# Reading a minibinder's interface with ribosome-binding factor A

The target is ribosome-binding factor A: MFLEEKLCLKKNMGRLAQDMKREVIAIIGRLKDPRLEGGLLTVTRLDVTPDLDVAKVYVSVMGREDGPKPAIEALNRAAGHVRTEVSKKMHIRKAPRFIFVEDDGAAYAAHINELLRTLNVNGDAEETSQPEETEE

The starting minibinder is: SYRELVRELKRLAKVLPRFRYFIRQIARRYDEGADADNIILAANQLKKMAEKYIRESSGPSRYDYRLARVSQELIRELQ

In silico complex, binder last:
């Protein structure tokens, strides 16, 4: 495959991934699984392989007391349903297998901000600061 | 309007500390130009949290009810 063809395919895959991300967001928003209740879900990124075999869906999960894992597990249990709905909505014969993974970028930022808060206060609590995940 | 609804959410964050974090996450996504689908997703989750608190609490305030309504109006505006 020549360089120009590789660049064209890369651009087309980027648009496909964006369109697929929009459909996945809409579908998971309509899921009625009680295990998805609580906290905020955000689909931050979708990466799909060029052969449409697998798509990784990065999901930020914030504000659940039981952590992000139960929500991610529930999404993965629904992955077959999501695949079927994406195929229908995008009019493609074979949607990729969806794998939902935690996007820990926001969680990492929140962890770093909590560490900074504890270092910065030196025994003086700053009640006005918010976790840095509000930036992301 | 959508912009007015987000301003109303920001005001509710000042009087609802229980939901302040979540409201501010939605407002931040709006300010950063997040796609409408992710904002609808977050607003629906916020609405459900407010509705659950109203059902299970012994004394929800008028602001709890208003949060649920504003969240629902935001969803409708973006659909």
């Amino acid at each position: 495959m020549f360089l120009e063809e590789k660049l064209c395919l890369k651009k087309n895959m980027g648009r496909l991934a964006q369109d697929m991300k929009r459909e996945v967001i809409a579908i998971i928003g309509r899921l009625k699984d009680p295990r998805l209740e609580g906290g905020l879900l955000t689909v931050t990124r979708l990466d799909v392989t060029p052969d449409l075999d697998v798509a990784k869906v990065y999901v930020s999960v914030m504000g659940r007391e039981d952590g992000p894992k139960p929500a991610i597990e529930a999404l993965n249990r629904a992955a077959g349903h999501v695949r079927t709905e994406v195929s229908k909505k995008m009019h493609i014969r074979k949607a990729p297998r969806f794998i939902f993974v935690e996007d820990d970028g926001a969680a990492y930022a929140a962890h770093i901000n909590e560490l900074l808060r504890t270092l910065n206060v030196n025994g003086d609590a700053e009640e006005t600061s918010q976790p840095e995940e509000t930036e992301e | 309007s959508y912009r007015e609804l987000v301003r109303e959410l920001k005001r509710l964050a000042k009087v609802l500390p229980r939901f302040r974090y979540f409201i501010r996450q939605i407002a931040r996504r709006y300010d950063e130009g997040a796609d409408a689908d992710n904002i609808i997703l977050a607003a629906n989750q916020l609405k459900k949290m407010a509705e659950k608190y109203i059902r299970e609490s012994s004394g929800p305030s008028r602001y709890d009810y208003r949060l649920a309504r504003v969240s629902q109006e935001l969803i409708r505006e973006l659909q």

All structures and binding changes described here are computed predictions, not measurements.

## Along the target's strand and neighbouring helix

Is binding to the target diminished when the binder's Ala42 is mutated to Asn?

Result: No, predicted binding is enhanced. Ala42, on the binder's third helix, only grazes the target's Leu40. Asn42 hydrogen bonds to the target's Thr42 and Leu41 backbone, and this pairing of a short amide with a strand probably explains the gain. The pose also shifts, and the binder's Gln45 loses a hydrogen bond to the target's Gly39 backbone. This candidate becomes the parent sequence, on which further mutations are made.

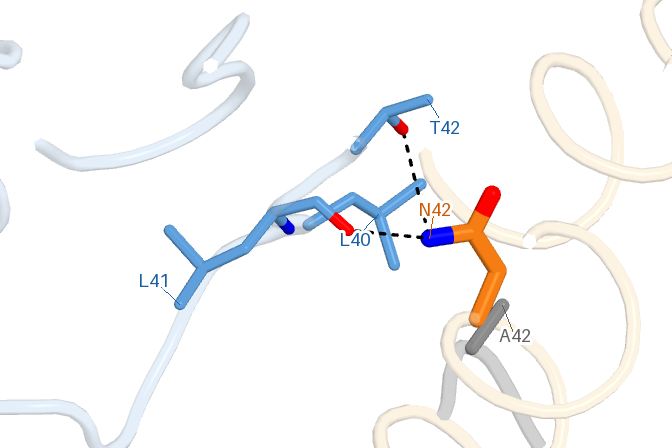
Ala42 to Asn beside target Leu40, Leu41 and Thr42, with the old side chain gray, the new one orange and the target's residues blue. Here and below, any dashes link polar atoms that lie close in one sampled model; the text counts only contacts that most of the models share.

Is complex formation favoured or disfavoured by mutating the binder's Asp37 to Ala?

Result: Neither; predicted formation is about the same. Asp37, on the third helix, lies against the target's Arg22 and Ile25 and forms a salt bridge with the arginine. Alanine keeps only the Ile25 contact, suggesting that the bridge contributes little. The parent sequence is kept.

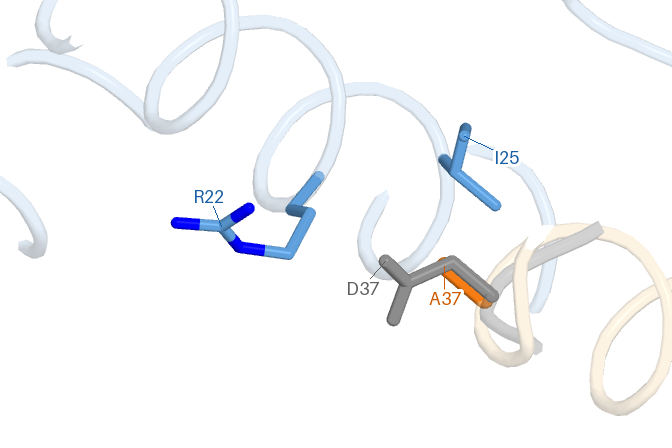
Asp37 to Ala beside target Arg22 and Ile25.

How do the binder mutations Asn42 to Asp and Gln45 to Tyr together alter the interaction?

Result: The predicted interaction is greatly diminished. In the parent sequence, both third-helix amides hydrogen bond to the target's Leu41 backbone. The candidate cannot be placed reliably, so its contacts are unknown. Aspartate lacks the amide's hydrogen bond donor and tyrosine adds bulk, so either or both could be responsible. Neither is carried forward.

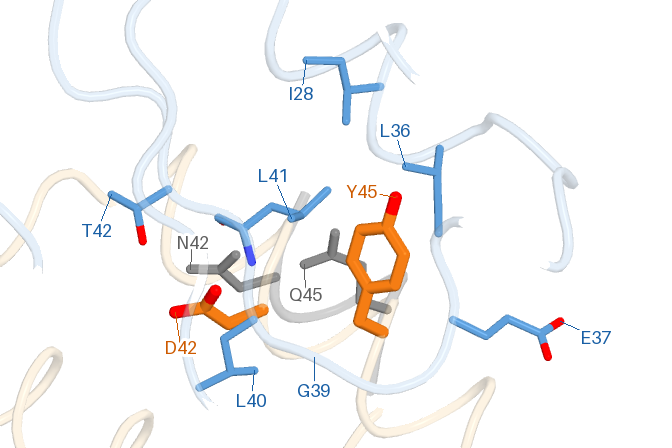
Asn42 to Asp and Gln45 to Tyr, with target residues including Gly39, Leu40, Leu41 and Thr42.

Is mutating the binder's Gln45 to Trp likely to hurt the interaction?

Result: Yes, it is predicted to hurt badly. Glutamine rests against the target's Leu40 and Leu41 and bonds to the Leu41 backbone. Tryptophan keeps Leu40 but leaves Leu41, bonding instead to the backbone of target Glu37 and Gly39. Meanwhile, binder Phe22 and Met49 lose contact with target Gly39, and binder Tyr21 with target Gly63. The large ring seems to make its own bonds at its neighbours' expense, and Gln45 stays.

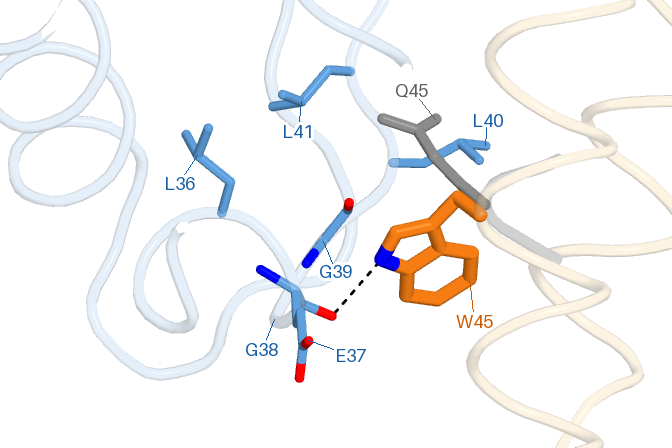
Gln45 to Trp beside the target stretch from Leu36 to Leu41.

## Beside the target's loops and helix

Is binding diminished in the candidate carrying Leu16 to Ser and Tyr21 to Pro?

Result: No, predicted binding is essentially undiminished. Binder position 16 lies in a loop and makes no lasting target contact with either side chain. On the second helix, Tyr21 leans on the target's Met62 and Gly63, whereas proline just brushes Met62. Binder Arg29 loses its hydrogen bond to target Thr42, while binder Asn42 gains contact with target Leu40. The tyrosine's packing appears dispensable here, but the parent sequence is unchanged.

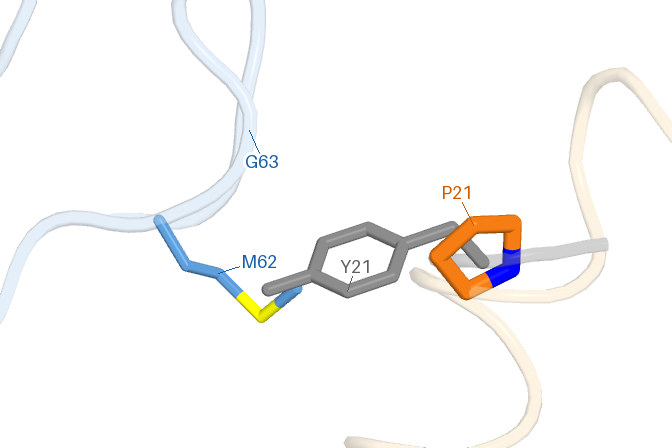
Tyr21 to Pro beside target Met62 and Gly63.

Does mutating the binder's Leu41 to Phe favour or disfavour complex formation?

Result: Formation is strongly disfavoured in the prediction. This third-helix leucine sits against Ile25 and Ile28 of the target's helix. Phenylalanine keeps both and also reaches the target's Gly29 and Leu41, while binder Tyr21 loses target Gly63. These contacts do not readily explain so large a drop; perhaps a rigid ring fits the patch less well than a branched chain. Leucine is retained.

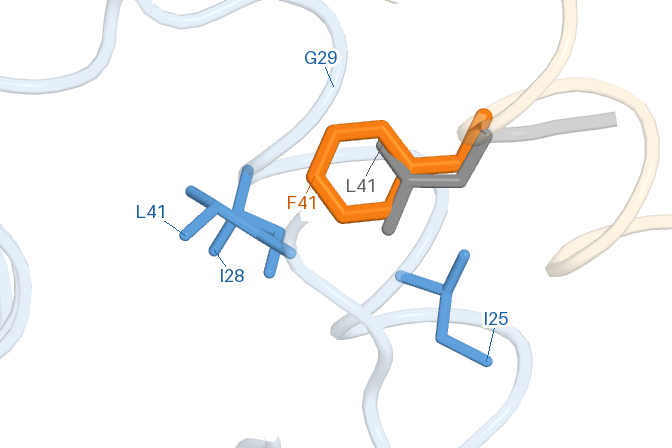
Binder Leu41 to Phe beside target Ile25, Ile28, Gly29 and Leu41.

What happens to the interaction with the binder mutations Asp37 to Phe and Asn38 to Tyr?

Result: The modelled interaction is sharply diminished. In the parent sequence, Asp37 pairs with target Arg22, while its third-helix neighbour Asn38 touches target Thr42 and hydrogen bonds to the Val43 backbone. No dependable arrangement emerges for the candidate. Since alanine is tolerated at position 37, losing the salt bridge is an unlikely cause. Crowding by either ring or loss of the Asn38 bond is more plausible, and both mutations are dropped.

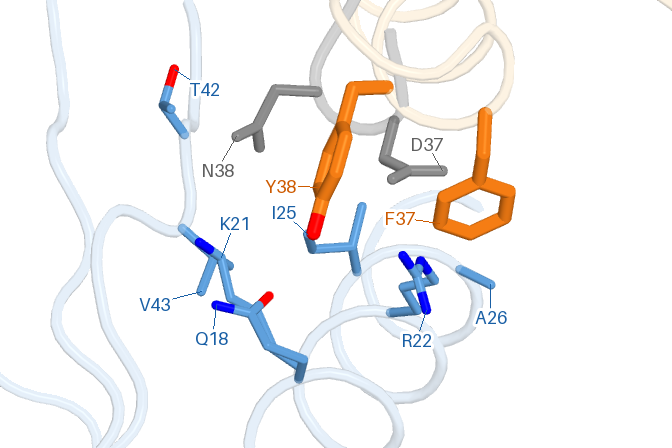
Asp37 to Phe and Asn38 to Tyr, with target residues including Arg22, Ile25, Thr42 and Val43.

Would you expect mutating the binder's Met49 to Leu to hurt the interaction?

Result: Yes, the predicted harm is large. Met49, on the third helix, lies across the target's loop residues Gly38 and Gly39, but leucine scarcely reaches Gly38. Glycines leave their backbone open to close packing, which long, flexible methionine probably achieves better than shorter, branched leucine. The parent sequence keeps Met49.

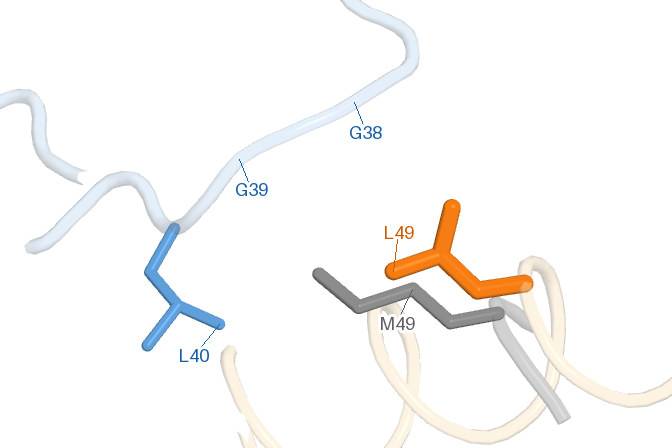
Met49 to Leu beside target Gly38, Gly39 and Leu40.

## The rim of the interface and beyond

Is binding diminished by mutating the binder's Asn44 to Ile?

Result: No, it is predicted to be enhanced. Both side chains make only glancing contact with the target's Gly29, so the contacts do not explain the gain. Isoleucine generally suits a helix better than asparagine does and may steady the binder's third helix. This candidate becomes the parent sequence.

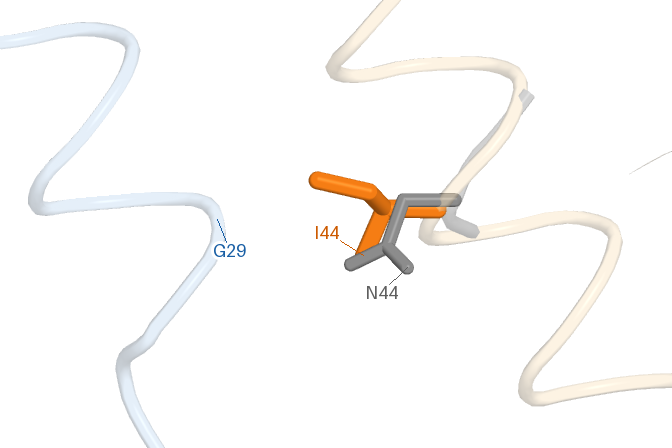
Asn44 to Ile beside target Gly29.

Is complex formation favoured or disfavoured by the binder mutations Tyr2 to Ala and Leu5 to Ala?

Result: Favoured, according to the prediction. Both positions are on the first helix, and neither has a persistent target contact before or after. The benefit may be indirect, perhaps through alanine's preference for helices, and cannot be assigned to either mutation alone. Both join Asn42 and Ile44 in the parent sequence.

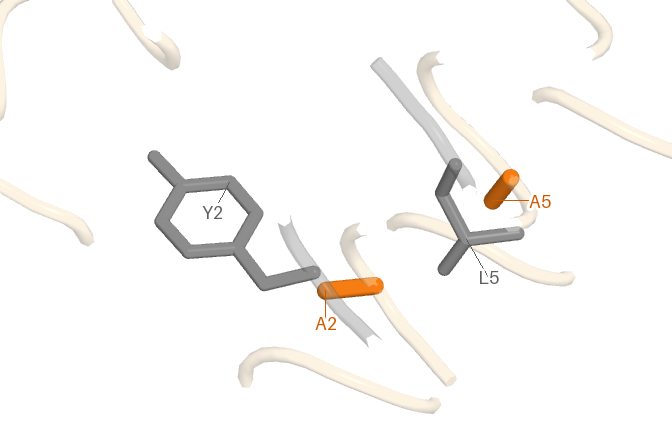
Tyr2 to Ala and Leu5 to Ala, with no target residue near enough to be drawn.

## Across the target's strands

How do the binder mutations Gln25 to Glu and Asn42 to Lys alter the interaction?

Result: The predicted interaction is diminished. On the second helix, Glu25 sits more fully against the target's Leu40 and Met62 than glutamine does. Lys42 keeps contact with target Leu40 but trades the Leu41 backbone bond for one to Thr42. Elsewhere, binder Tyr21 gains target Met62 and binder Gln45 bonds to the target's Gly39 backbone, while binder Ile26 and Arg29 lose target Leu40 and Thr42, respectively. The missing Asn42 bond is a plausible cause, though neither mutation is tested alone. Both are set aside.

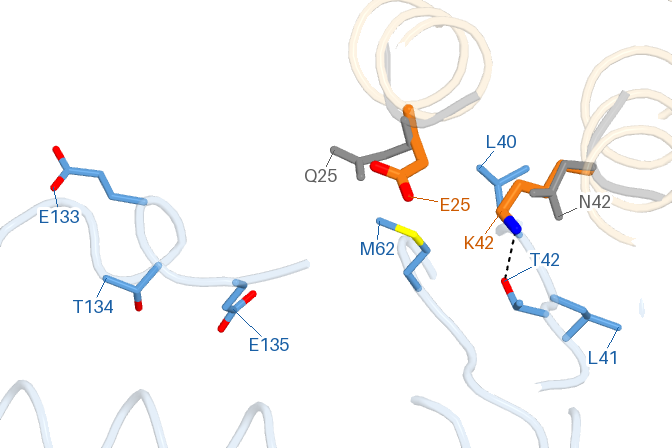
Gln25 to Glu and Asn42 to Lys, with target residues including Leu40, Leu41, Thr42 and Met62.

Is the binder mutation Asn42 to Tyr likely to harm the interaction?

Result: Yes, predicted binding is far weaker. Tyrosine spreads over the target's Leu40, Thr42 and Met62 but gives up the Leu41 backbone bond. Binder Ile26 and Arg29 again lose their packing, and binder Asn38 exchanges packing against target Thr42 for a hydrogen bond. Alanine, lysine and tyrosine all miss the backbone bond, which suggests that it underlies the preference for asparagine. Asn42 stays.

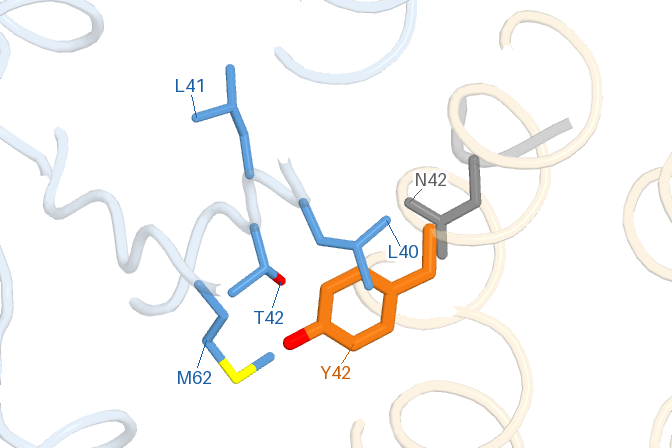
Asn42 to Tyr beside target Leu40, Leu41, Thr42 and Met62.

Is binding diminished in the candidate with Phe22 to Ala and Asn38 to Leu?

Result: Yes, predicted binding is greatly diminished. In the parent sequence, second-helix Phe22 covers the target's Gly39, Leu40 and Gly63, and Asn38 bonds to the target's Val43 backbone. The candidate has no trustworthy pose. Alanine removes the ring and leucine's side chain cannot hydrogen bond, so either loss could matter. The parent sequence stands.

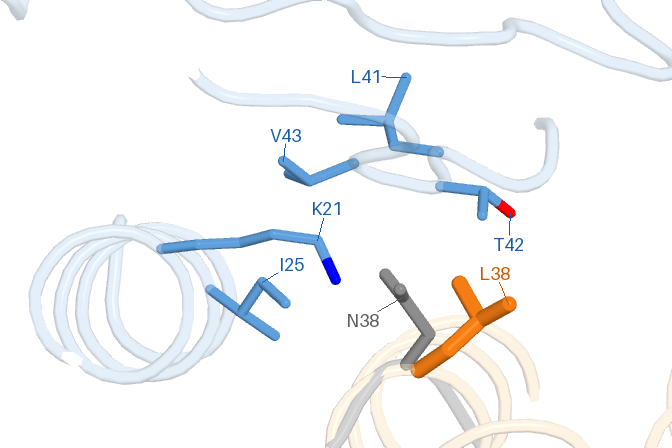
Asn38 to Leu, with the candidate laid onto the parent sequence's pose, near target residues including Thr42 and Val43.

Does the binder mutation Arg29 to Met favour or disfavour complex formation?

Result: Neither; modelled formation hardly changes. Arg29, on the second helix, rests on target Thr42, which methionine only skims. The pose shifts, bringing binder Gln25 against target Leu40 and letting binder Asn42 bond to target Thr42. Binder Gln45 leaves target Leu40 and switches its backbone bond from target Leu41 to Leu36. These exchanges may balance out, and Arg29 is kept.

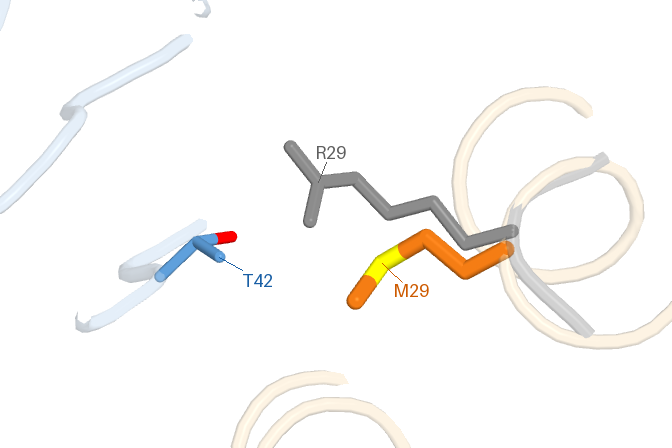
Arg29 to Met beside target Thr42, with the old binder laid onto the new pose.

How does mutating the binder's Phe22 to Tyr alter the interaction?

Result: It leaves the predicted interaction essentially unaltered. Tyrosine still lies against the target's Leu40 and Gly63, losing Gly39 but adding a hydrogen bond to the Gly63 backbone. Either ring seems to serve, with no evident net reward for the extra bond. The parent sequence retains Phe22.

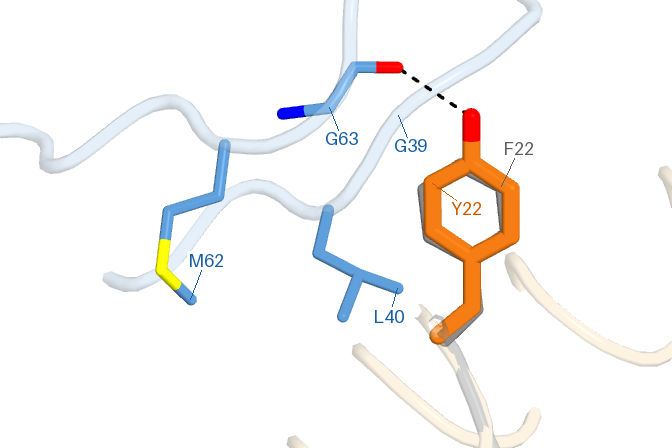
Phe22 to Tyr beside target Gly39, Leu40, Met62 and Gly63.

Are the binder mutations Gln25 to His and Asp37 to Ser likely to hurt the interaction?

Result: No, it is expected to stay about the same. His25 settles against the target's Leu40 and Met62, which glutamine only grazes, and binder Tyr21 also gains Met62. Ser37 keeps target Ile25 but loses Arg22. Also gone are binder Arg29's packing with target Thr42, binder Asp35's salt bridge with target Lys21, and binder Lys48's bond to the target's Leu31 backbone. The losses may be minor or offset by the new packing. Neither mutation is adopted.

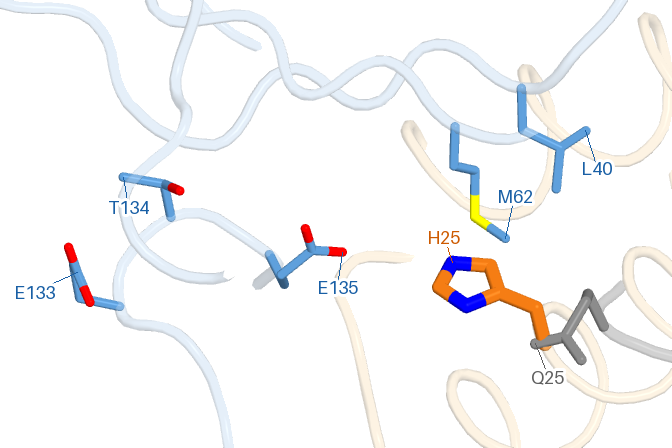
Gln25 to His, with target residues including Leu40 and Met62.

Is binding diminished when the binder's Gln45 is mutated to Asn?

Result: No, predicted binding is about the same. The shorter amide loses its packing against target Leu41 but still bonds to that residue's backbone and touches Leu40, while binder Asn42 gains a bond to target Thr42. Set beside the tryptophan result, this suggests that a compact amide matters more than its exact length. The parent sequence keeps Gln45.

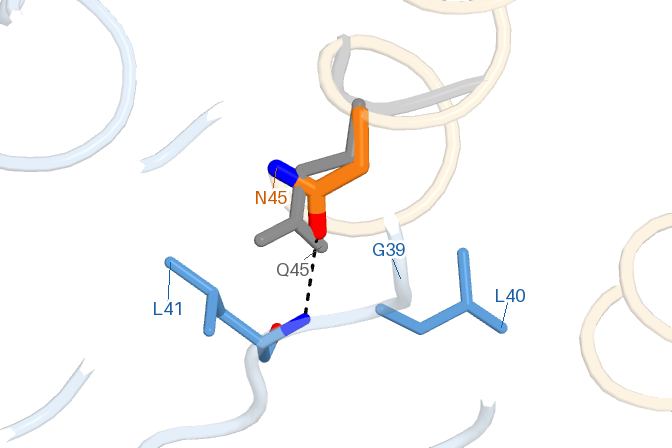
Gln45 to Asn beside target Gly39, Leu40 and Leu41, with the old binder laid onto the new pose.

## The interface as a whole

The best candidate carries Tyr2 to Ala, Leu5 to Ala, Ala42 to Asn and Asn44 to Ile. Its interface is modelled with confidence, and its predicted binding is far better than that of the starting minibinder.

Its sequence is: SAREAVRELKRLAKVLPRFRYFIRQIARRYDEGADADNIILNAIQLKKMAEKYIRESSGPSRYDYRLARVSQELIRELQ

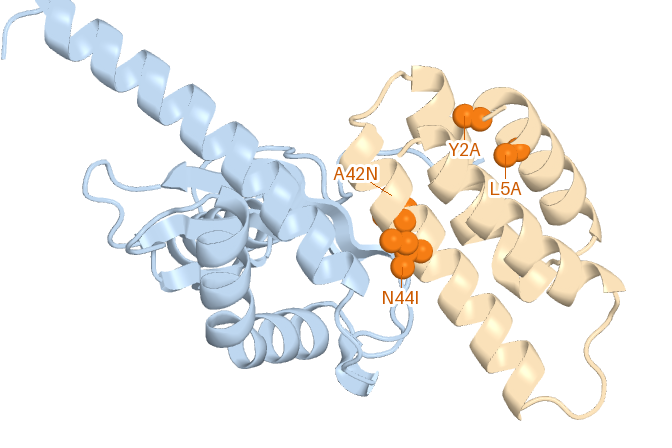
The whole final complex, with the target pale blue, the binder pale orange and the side chains that differ from the start as orange spheres.

The predictions favour a binder whose third helix offers amides to the backbone of the target's strand: Asn42 and either glutamine or asparagine at position 45 facing target Leu41. Asn38, facing target Val43, probably belongs with them, although it is never mutated alone. Around these amides, the predictions favour leucine at binder position 41 against the target's helix, methionine at 49 over the target's Gly38 and Gly39, and probably phenylalanine or tyrosine at 22 against target Leu40 and Gly63. Binder Ile44 and the alanine pair at positions 2 and 5 are also favoured, for less certain reasons.

Binder position 37 tolerates small side chains without a salt bridge, and position 29 accepts methionine. The predictions argue against aromatic rings at binder positions 41, 42 and 45, and against replacing Met49 with leucine. On this target, a close fit appears to count for more than touching additional residues.